# A helical minibinder against a Rotaria ephrin receptor-like protein

The starting design was a 67-residue minibinder with three helices, and the prediction could not settle on how it sat against its target. That target was a Rotaria protein annotated as containing a tyrosine-protein kinase ephrin type A/B receptor-like domain. All structures and binding effects described here were computed, and none should be taken as an experimental result.

Target sequence, possibly one domain of the protein: MFSTALFCLLLVKLTSASLCPAGTYQTNDGTTLGAACFNCPIGTYNEYSGSSGCKRCPSGAYCPTVAAKGYFNCPAGTYQPNSGVISAEACIDCPIGTYNEYSGSSGCKKCPSGAYCPTVAAKGYFNCPAGTYQPNSGVISAEACIDCPVGTYNEYSGSSGCKKCPTGYSCIDRINRIPLPSMG

Starting binder: NEFDFLQRRLEALANIDDPRERRELRIEAYEEYLEAARELHKRHPGHKGIRLQVELLEEEIARLKAR

Predicted starting complex, target first:
Amino acid sequence: MFSTALFCLLLVKLTSASLCPAGTYQTNDGTTLGAACFNCPIGTYNEYSGSSGCKRCPSGAYCPTVAAKGYFNCPAGTYQPNSGVISAEACIDCPIGTYNEYSGSSGCKKCPSGAYCPTVAAKGYFNCPAGTYQPNSGVISAEACIDCPVGTYNEYSGSSGCKKCPTGYSCIDRINRIPLPSMG
Amino acid sequence: NEFDFLQRRLEALANIDDPRERRELRIEAYEEYLEAARELHKRHPGHKGIRLQVELLEEEIARLKAR
């Protein structure tokens, strides 16, 4: 069995310095030994000297080591809403229908209208193709992209709707407006 | 030293390909760490850093078990 006294000693850095360095803190619990510096526990960090405590690792991040001077962000495609997180494995994959393009996020965004997000841990989204649209957010598959109705078209990907085919044009492919011949 | 052993154990998890097995082994390692931290807390109940370590380990284990 690993000694609890040895575990405590590993958390305490011996020092006589007037300021405890970054990654450590000085507690004033009323003892005559209050000059000792203690390592920040895992899940916390301290970036400054002379601190009286350590900060919880912020949401969207994790702090996997003792005596941490900073934190690591959860990667893009993941998030963490809680503070004090210890391991990268606690970063949560964005569910299908959502995505996250940035590191250090406490949440994921819904897939925007005109798009779909079919995978977990998505860093971005796929647009519905030209000739289709999707008015809803959070859509999970290309099959949910809706063909433009007859008499309408959509020449761009990523649309939440379709345009009326203008007079004088054919929109039979639902993508392009093709001018009709000028025979009247 | 058992602290160094725990750290090497955690580092070795990168060699485990199966994510479920890796998570289970990480939980086991943190539960061992928590047990040691709880014993230390009993001996030093006013020590802020030890109490915080217990709390954060309990929270992390719960998060990993919920996955």

Every replacement was made in the binder. Each design was built on and compared with the reference, meaning the top-scoring design up to that point.

## Binder helices 2 and 3

R26L in helix 2, together with L52E in helix 3, scored below the reference. The pair removed a positive charge from one helix and put a negative one on the other. Neither design had a dependable placement on the target, so no contact could explain the difference.

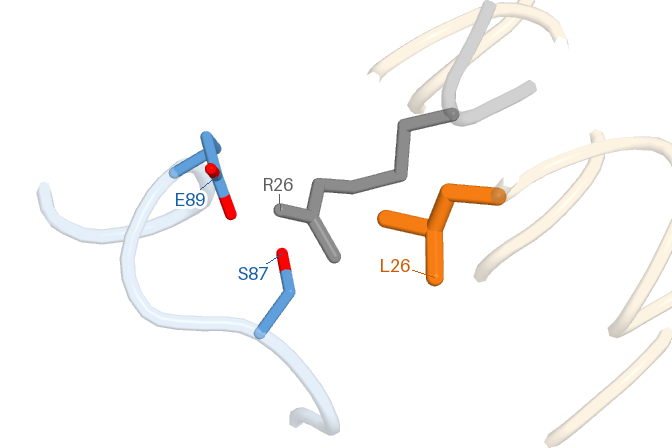
R26L near target S87 and E89, with the old side chain gray, the new one orange and target residues blue. Here and below, any dashes link polar atoms that lie close in one sampled model; a bond that most other predictions lack is treated as absent in the text.

L56W with E60V also scored below the reference. Tryptophan added a large ring to helix 3, and valine replaced an acid one turn along. The more hydrophobic surface found no clear seat on the target.

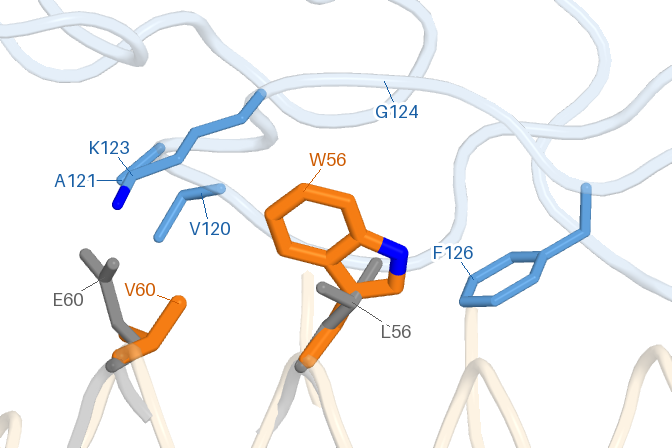
L56W and E60V with target V120, A121, K123, G124 and F126, the old binder laid onto the new pose.

E60R alone scored below the reference. Reversing the charge can help when a glutamate faces an acidic patch, but here neither side chain had a reliable target partner.

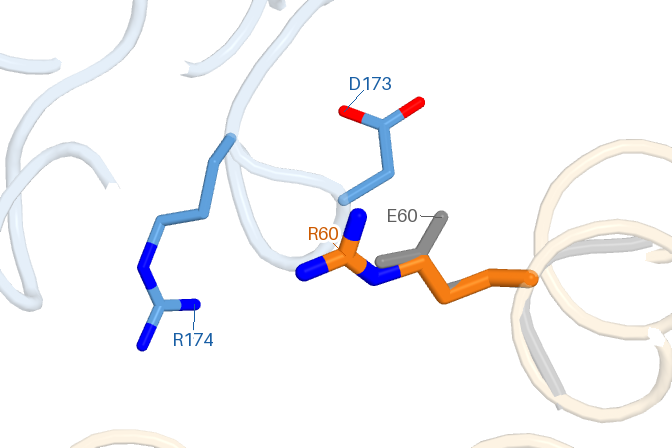
E60R with target D173 and R174, the old binder laid onto the new pose.

Q53T, in helix 3, gave a design that scored below the reference. Threonine has less reach than glutamine, and its branching suits a helix less well. Either could have mattered, though the placement was too uncertain to tell.

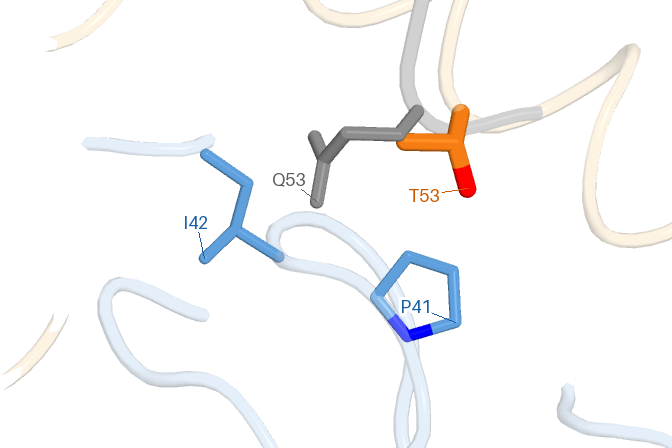
Q53T near target P41 and I42.

The pairing of R22Y in helix 2 with E60S scored below the reference. Two charged side chains became neutral ones bearing hydroxyls, still able to hydrogen-bond, but the binding mode stayed unresolved.

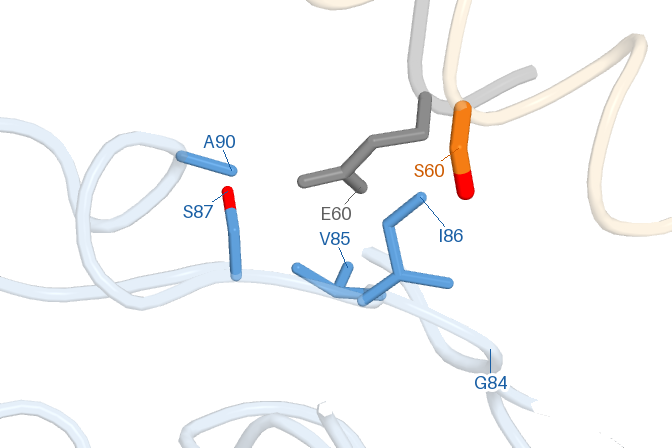
E60S near target G84, V85, I86, S87 and A90.

With L56F and R63M, both in helix 3, the design scored below the reference. An aromatic ring and a flexible methionine offered more nonpolar surface, which helps only if the target supplies a matching patch. No such match emerged clearly.

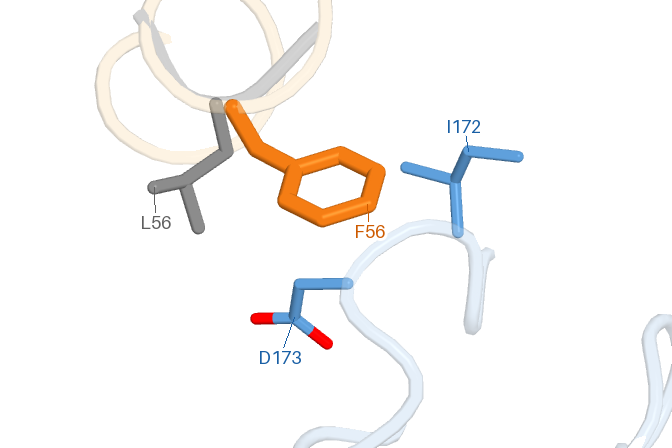
L56F with target I172 and D173, the old binder laid onto the new pose.

Q53W scored below the reference. A much larger side chain had now failed to improve on glutamine, as a smaller one had, and again there were no trustworthy contacts to compare.

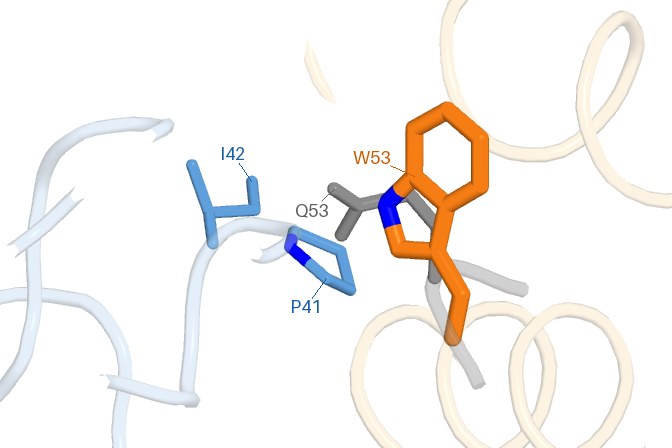
Q53W near target P41 and I42.

E60W, too, scored below the reference. It exchanged a carboxylate for a broad indole ring without anchoring the binder. Since arginine had also fallen short here, simply removing this negative charge did not seem to be enough.

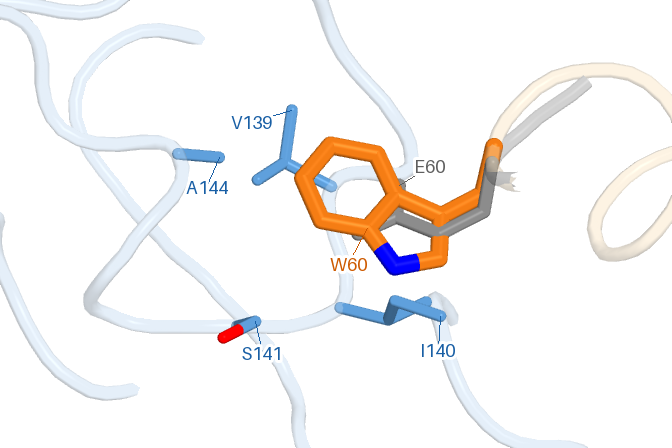
E60W with target V139, I140, S141 and A144, the old binder laid onto the new pose.

## The binder's N-terminus and helices 2 and 3

Combining E2V, at the start of helix 1, with L52Y produced a design that scored below the reference. Valine removed an acid from a place where negative charge often stabilizes a helix, while tyrosine enlarged position 52. With the docking ambiguous, neither could be singled out.

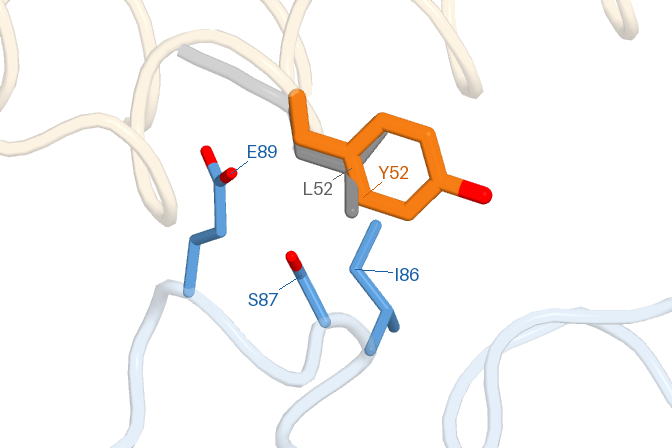
L52Y with target I86, S87 and E89, the old binder laid onto the new pose.

R26M on its own scored below the reference. Methionine kept much of arginine's length and flexibility while dropping its charge. The binder still lacked a defined position, so the result could not be traced to a lost salt bridge.

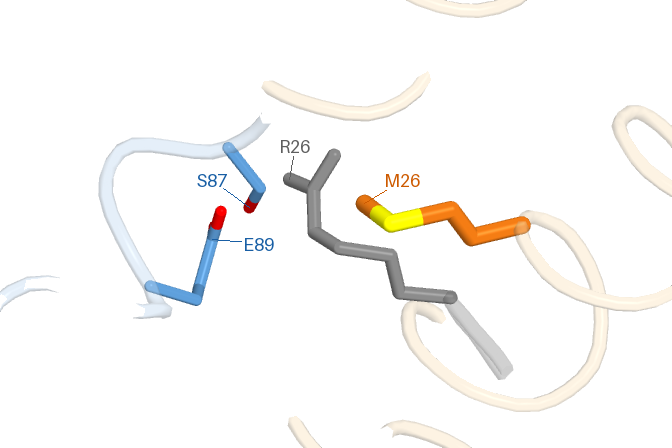
R26M near target S87 and E89.

R22N plus Q53M scored below the reference. The first put a short amide with poor helix propensity into helix 2, and the second made position 53 nonpolar at about the same size. No credible interface formed.

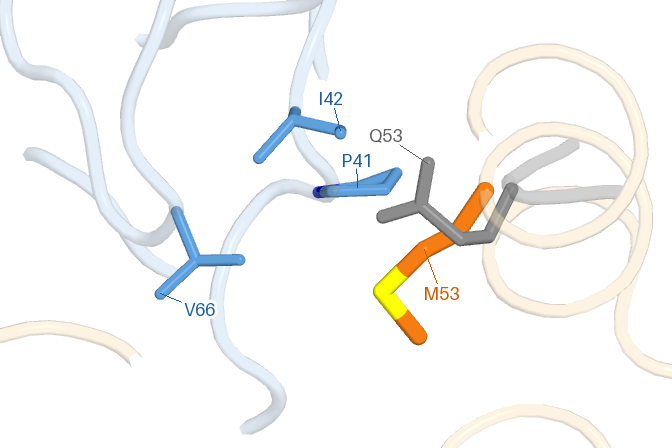
Q53M near target P41, I42 and V66.

The single replacement E55A scored below the reference. Alanine generally favors a helix, but trimming this helix 3 glutamate left the binder's orientation as doubtful as before.

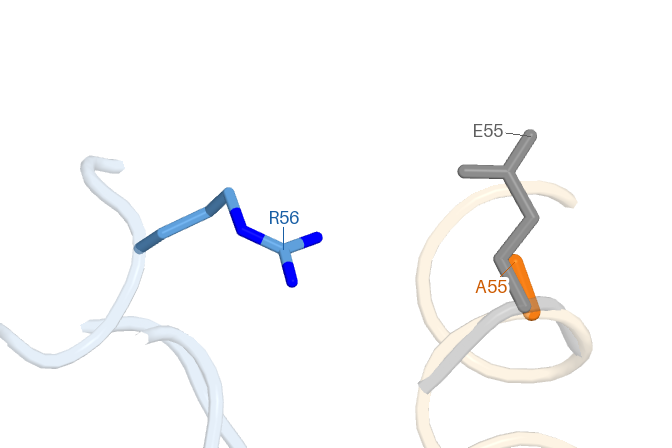
E55A near target R56.

A design carrying N1M and L52V scored below the reference. The N-terminal residue became hydrophobic, and position 52 became shorter and branched closer to the backbone. As with the other replacements of L52, a second change and an uncertain placement obscured the cause.

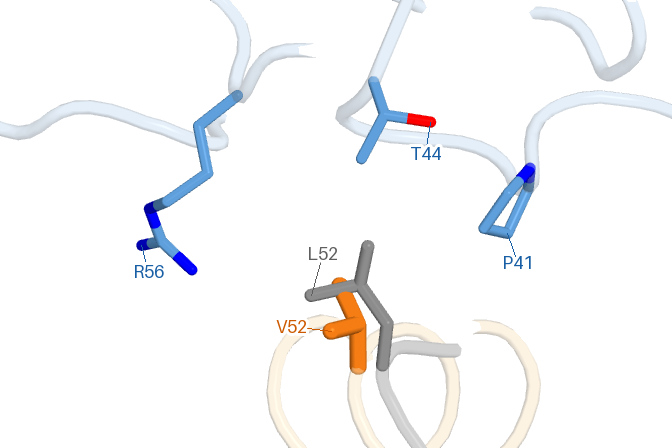
L52V near target P41, T44 and R56.

R26K with L56M scored below the reference. Both were conservative, retaining a positive charge in helix 2 and a nonpolar side chain in helix 3, and they did not resolve where the binder belonged.

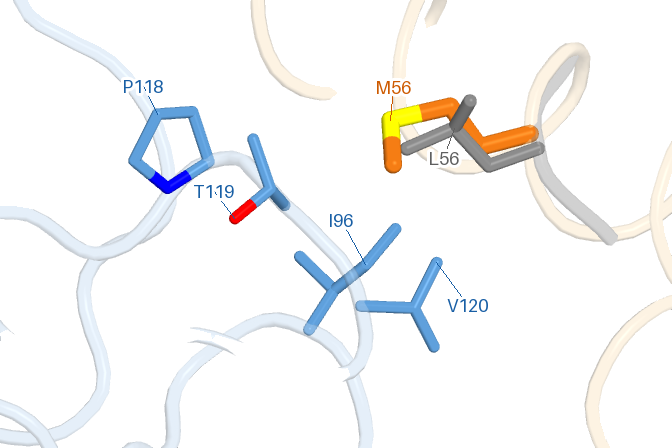
L56M with target I96, P118, T119 and V120, the old binder laid onto the new pose.

Q53N scored below the reference, which therefore remained the starting design. Asparagine kept the amide but shortened it by a methylene and is less comfortable in a helix. No firm contacts were available to test either explanation.

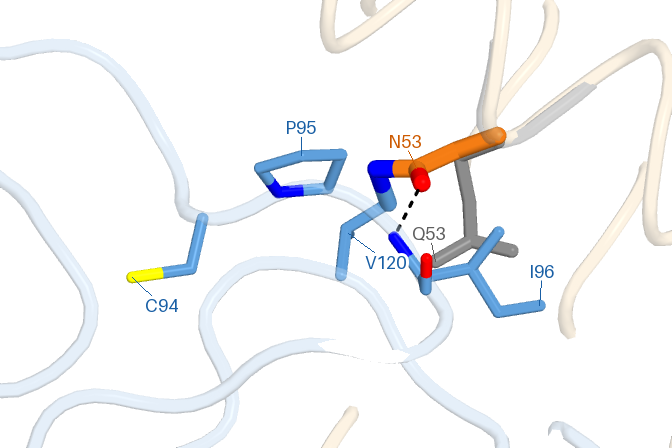
Q53N with target C94, P95, I96 and V120, the old binder laid onto the new pose.

## Binder helices 1 and 2

E11A, in helix 1, scored far above the reference and was carried forward. The binder now had an interpretable placement, yet A11 itself made no persistent contact with the target, so direct contacts did not explain the gain. Alanine may have steadied helix 1, or losing the glutamate may have relieved an unfavorable charge interaction.

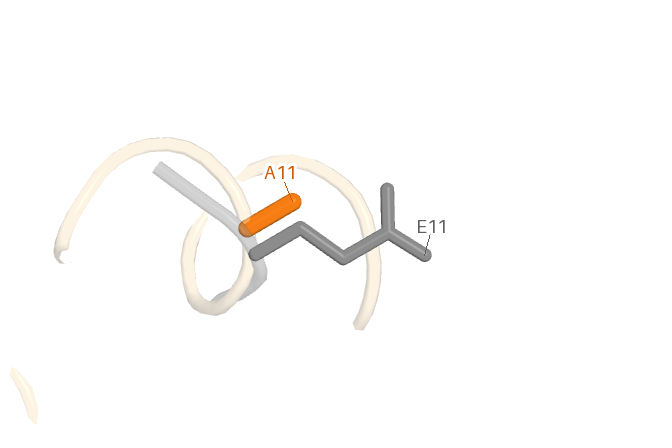
E11A, with no target residue close enough to be drawn.

Adding E28A and Y30F, both in helix 2, gave a design that scored above this new reference and replaced it. Position 28 had no lasting target contact before or after. At position 30, phenylalanine rested against target I86 just as tyrosine had, and a ring without a hydroxyl plausibly suited that hydrophobic neighbor better. Nearby, binder R26 gave up its contact with target S87 and formed a salt bridge to target E89. The two replacements were not tested separately, so the credit could not be divided.

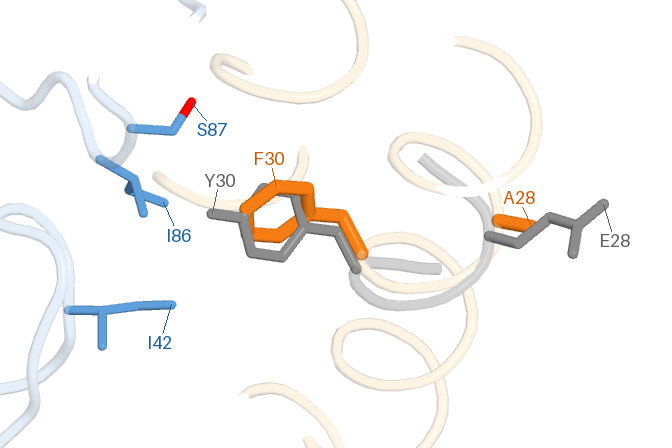
Y30F and E28A, shown with target I42, I86 and S87.

E24A with R26F, again in helix 2, scored above the reference and was kept. Neither glutamate nor alanine at position 24 engaged the target consistently. R26 had lain against target E89 and paired with its charge. F26 lost that salt bridge but lay against both S87 and E89, perhaps because a flat ring covered this stretch well.

The binder also shifted. Its F3 left target I42 and T65 for target L10 and A67, its F5 reached target L6, and its Y33 lost contact with target I42. The gain could have come from either replacement or from the reseating that accompanied them. The earlier leucine, methionine and lysine variants at position 26 were made in the unsettled starting design, so they offered no clean comparison with phenylalanine.

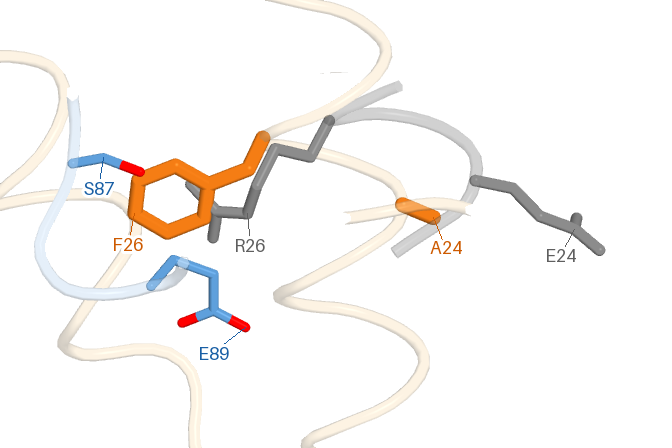
R26F and E24A, shown with target S87 and E89.

## The whole interface

That design was the best overall. It carried E11A, E24A, R26F, E28A and Y30F, scored far above the start, and had a confidently predicted interface.

Final binder: NEFDFLQRRLAALANIDDPRERRALFIAAFEEYLEAARELHKRHPGHKGIRLQVELLEEEIARLKAR

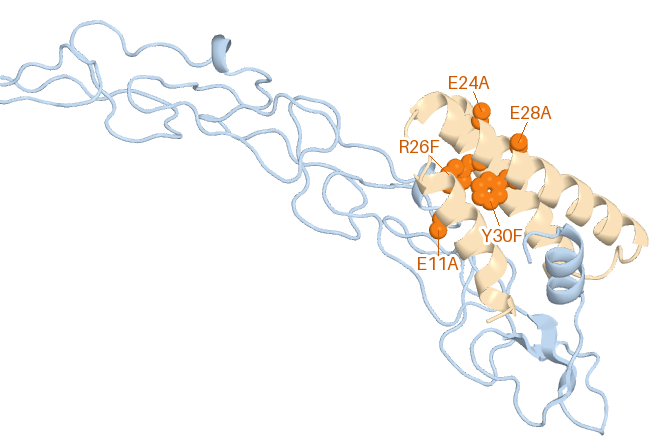
The whole final complex, with the target pale blue, the binder pale orange and side chains that differ from the start as orange spheres.

## What the predictions favor for this target

The predictions favored nonpolar side chains against the target's hydrophobic N-terminal helix. Binder F3, F5, Y33, L40 and I50 together covered target L6, F7, C8, L10, L11 and V12, with F3 also reaching target V66 and A67. Next to this patch, target I42 met binder L6 and Q53. That glutamine lay along target F7, L11 and P41 and hydrogen-bonded to the I42 backbone, a role suited to a long side chain with a polar tip. Binder L52 rested on target P41 and T44, and binder L56 on target G43 and G84.

Target residues 84 to 91 took a mixture of hydrophobic cover and polar partners. Binder F30 and L57 met I86, F26 covered S87 and E89, and L64 touched E89 and A90. Binder E60 hydrogen-bonded to S87 and the I86 backbone, while binder R63 and R67 bonded to the backbone at G84 and at E89 and C91, respectively. Salt bridges joined binder R22 to target E89 and binder E59 to target R56.

The favored binder therefore had phenylalanines at 26 and 30, and alanines in place of glutamates at the noncontacting positions 11, 24 and 28, although only E11A was tested alone. The predictions argued against removing acids indiscriminately, since E55A and every design replacing E60 scored below the reference. They also gave no support to replacing R22, L52, Q53, L56 or R63. Those changes were all tried before the binder had a settled placement, and often in pairs, so they are grounds for caution rather than proof that the original side chains are irreplaceable.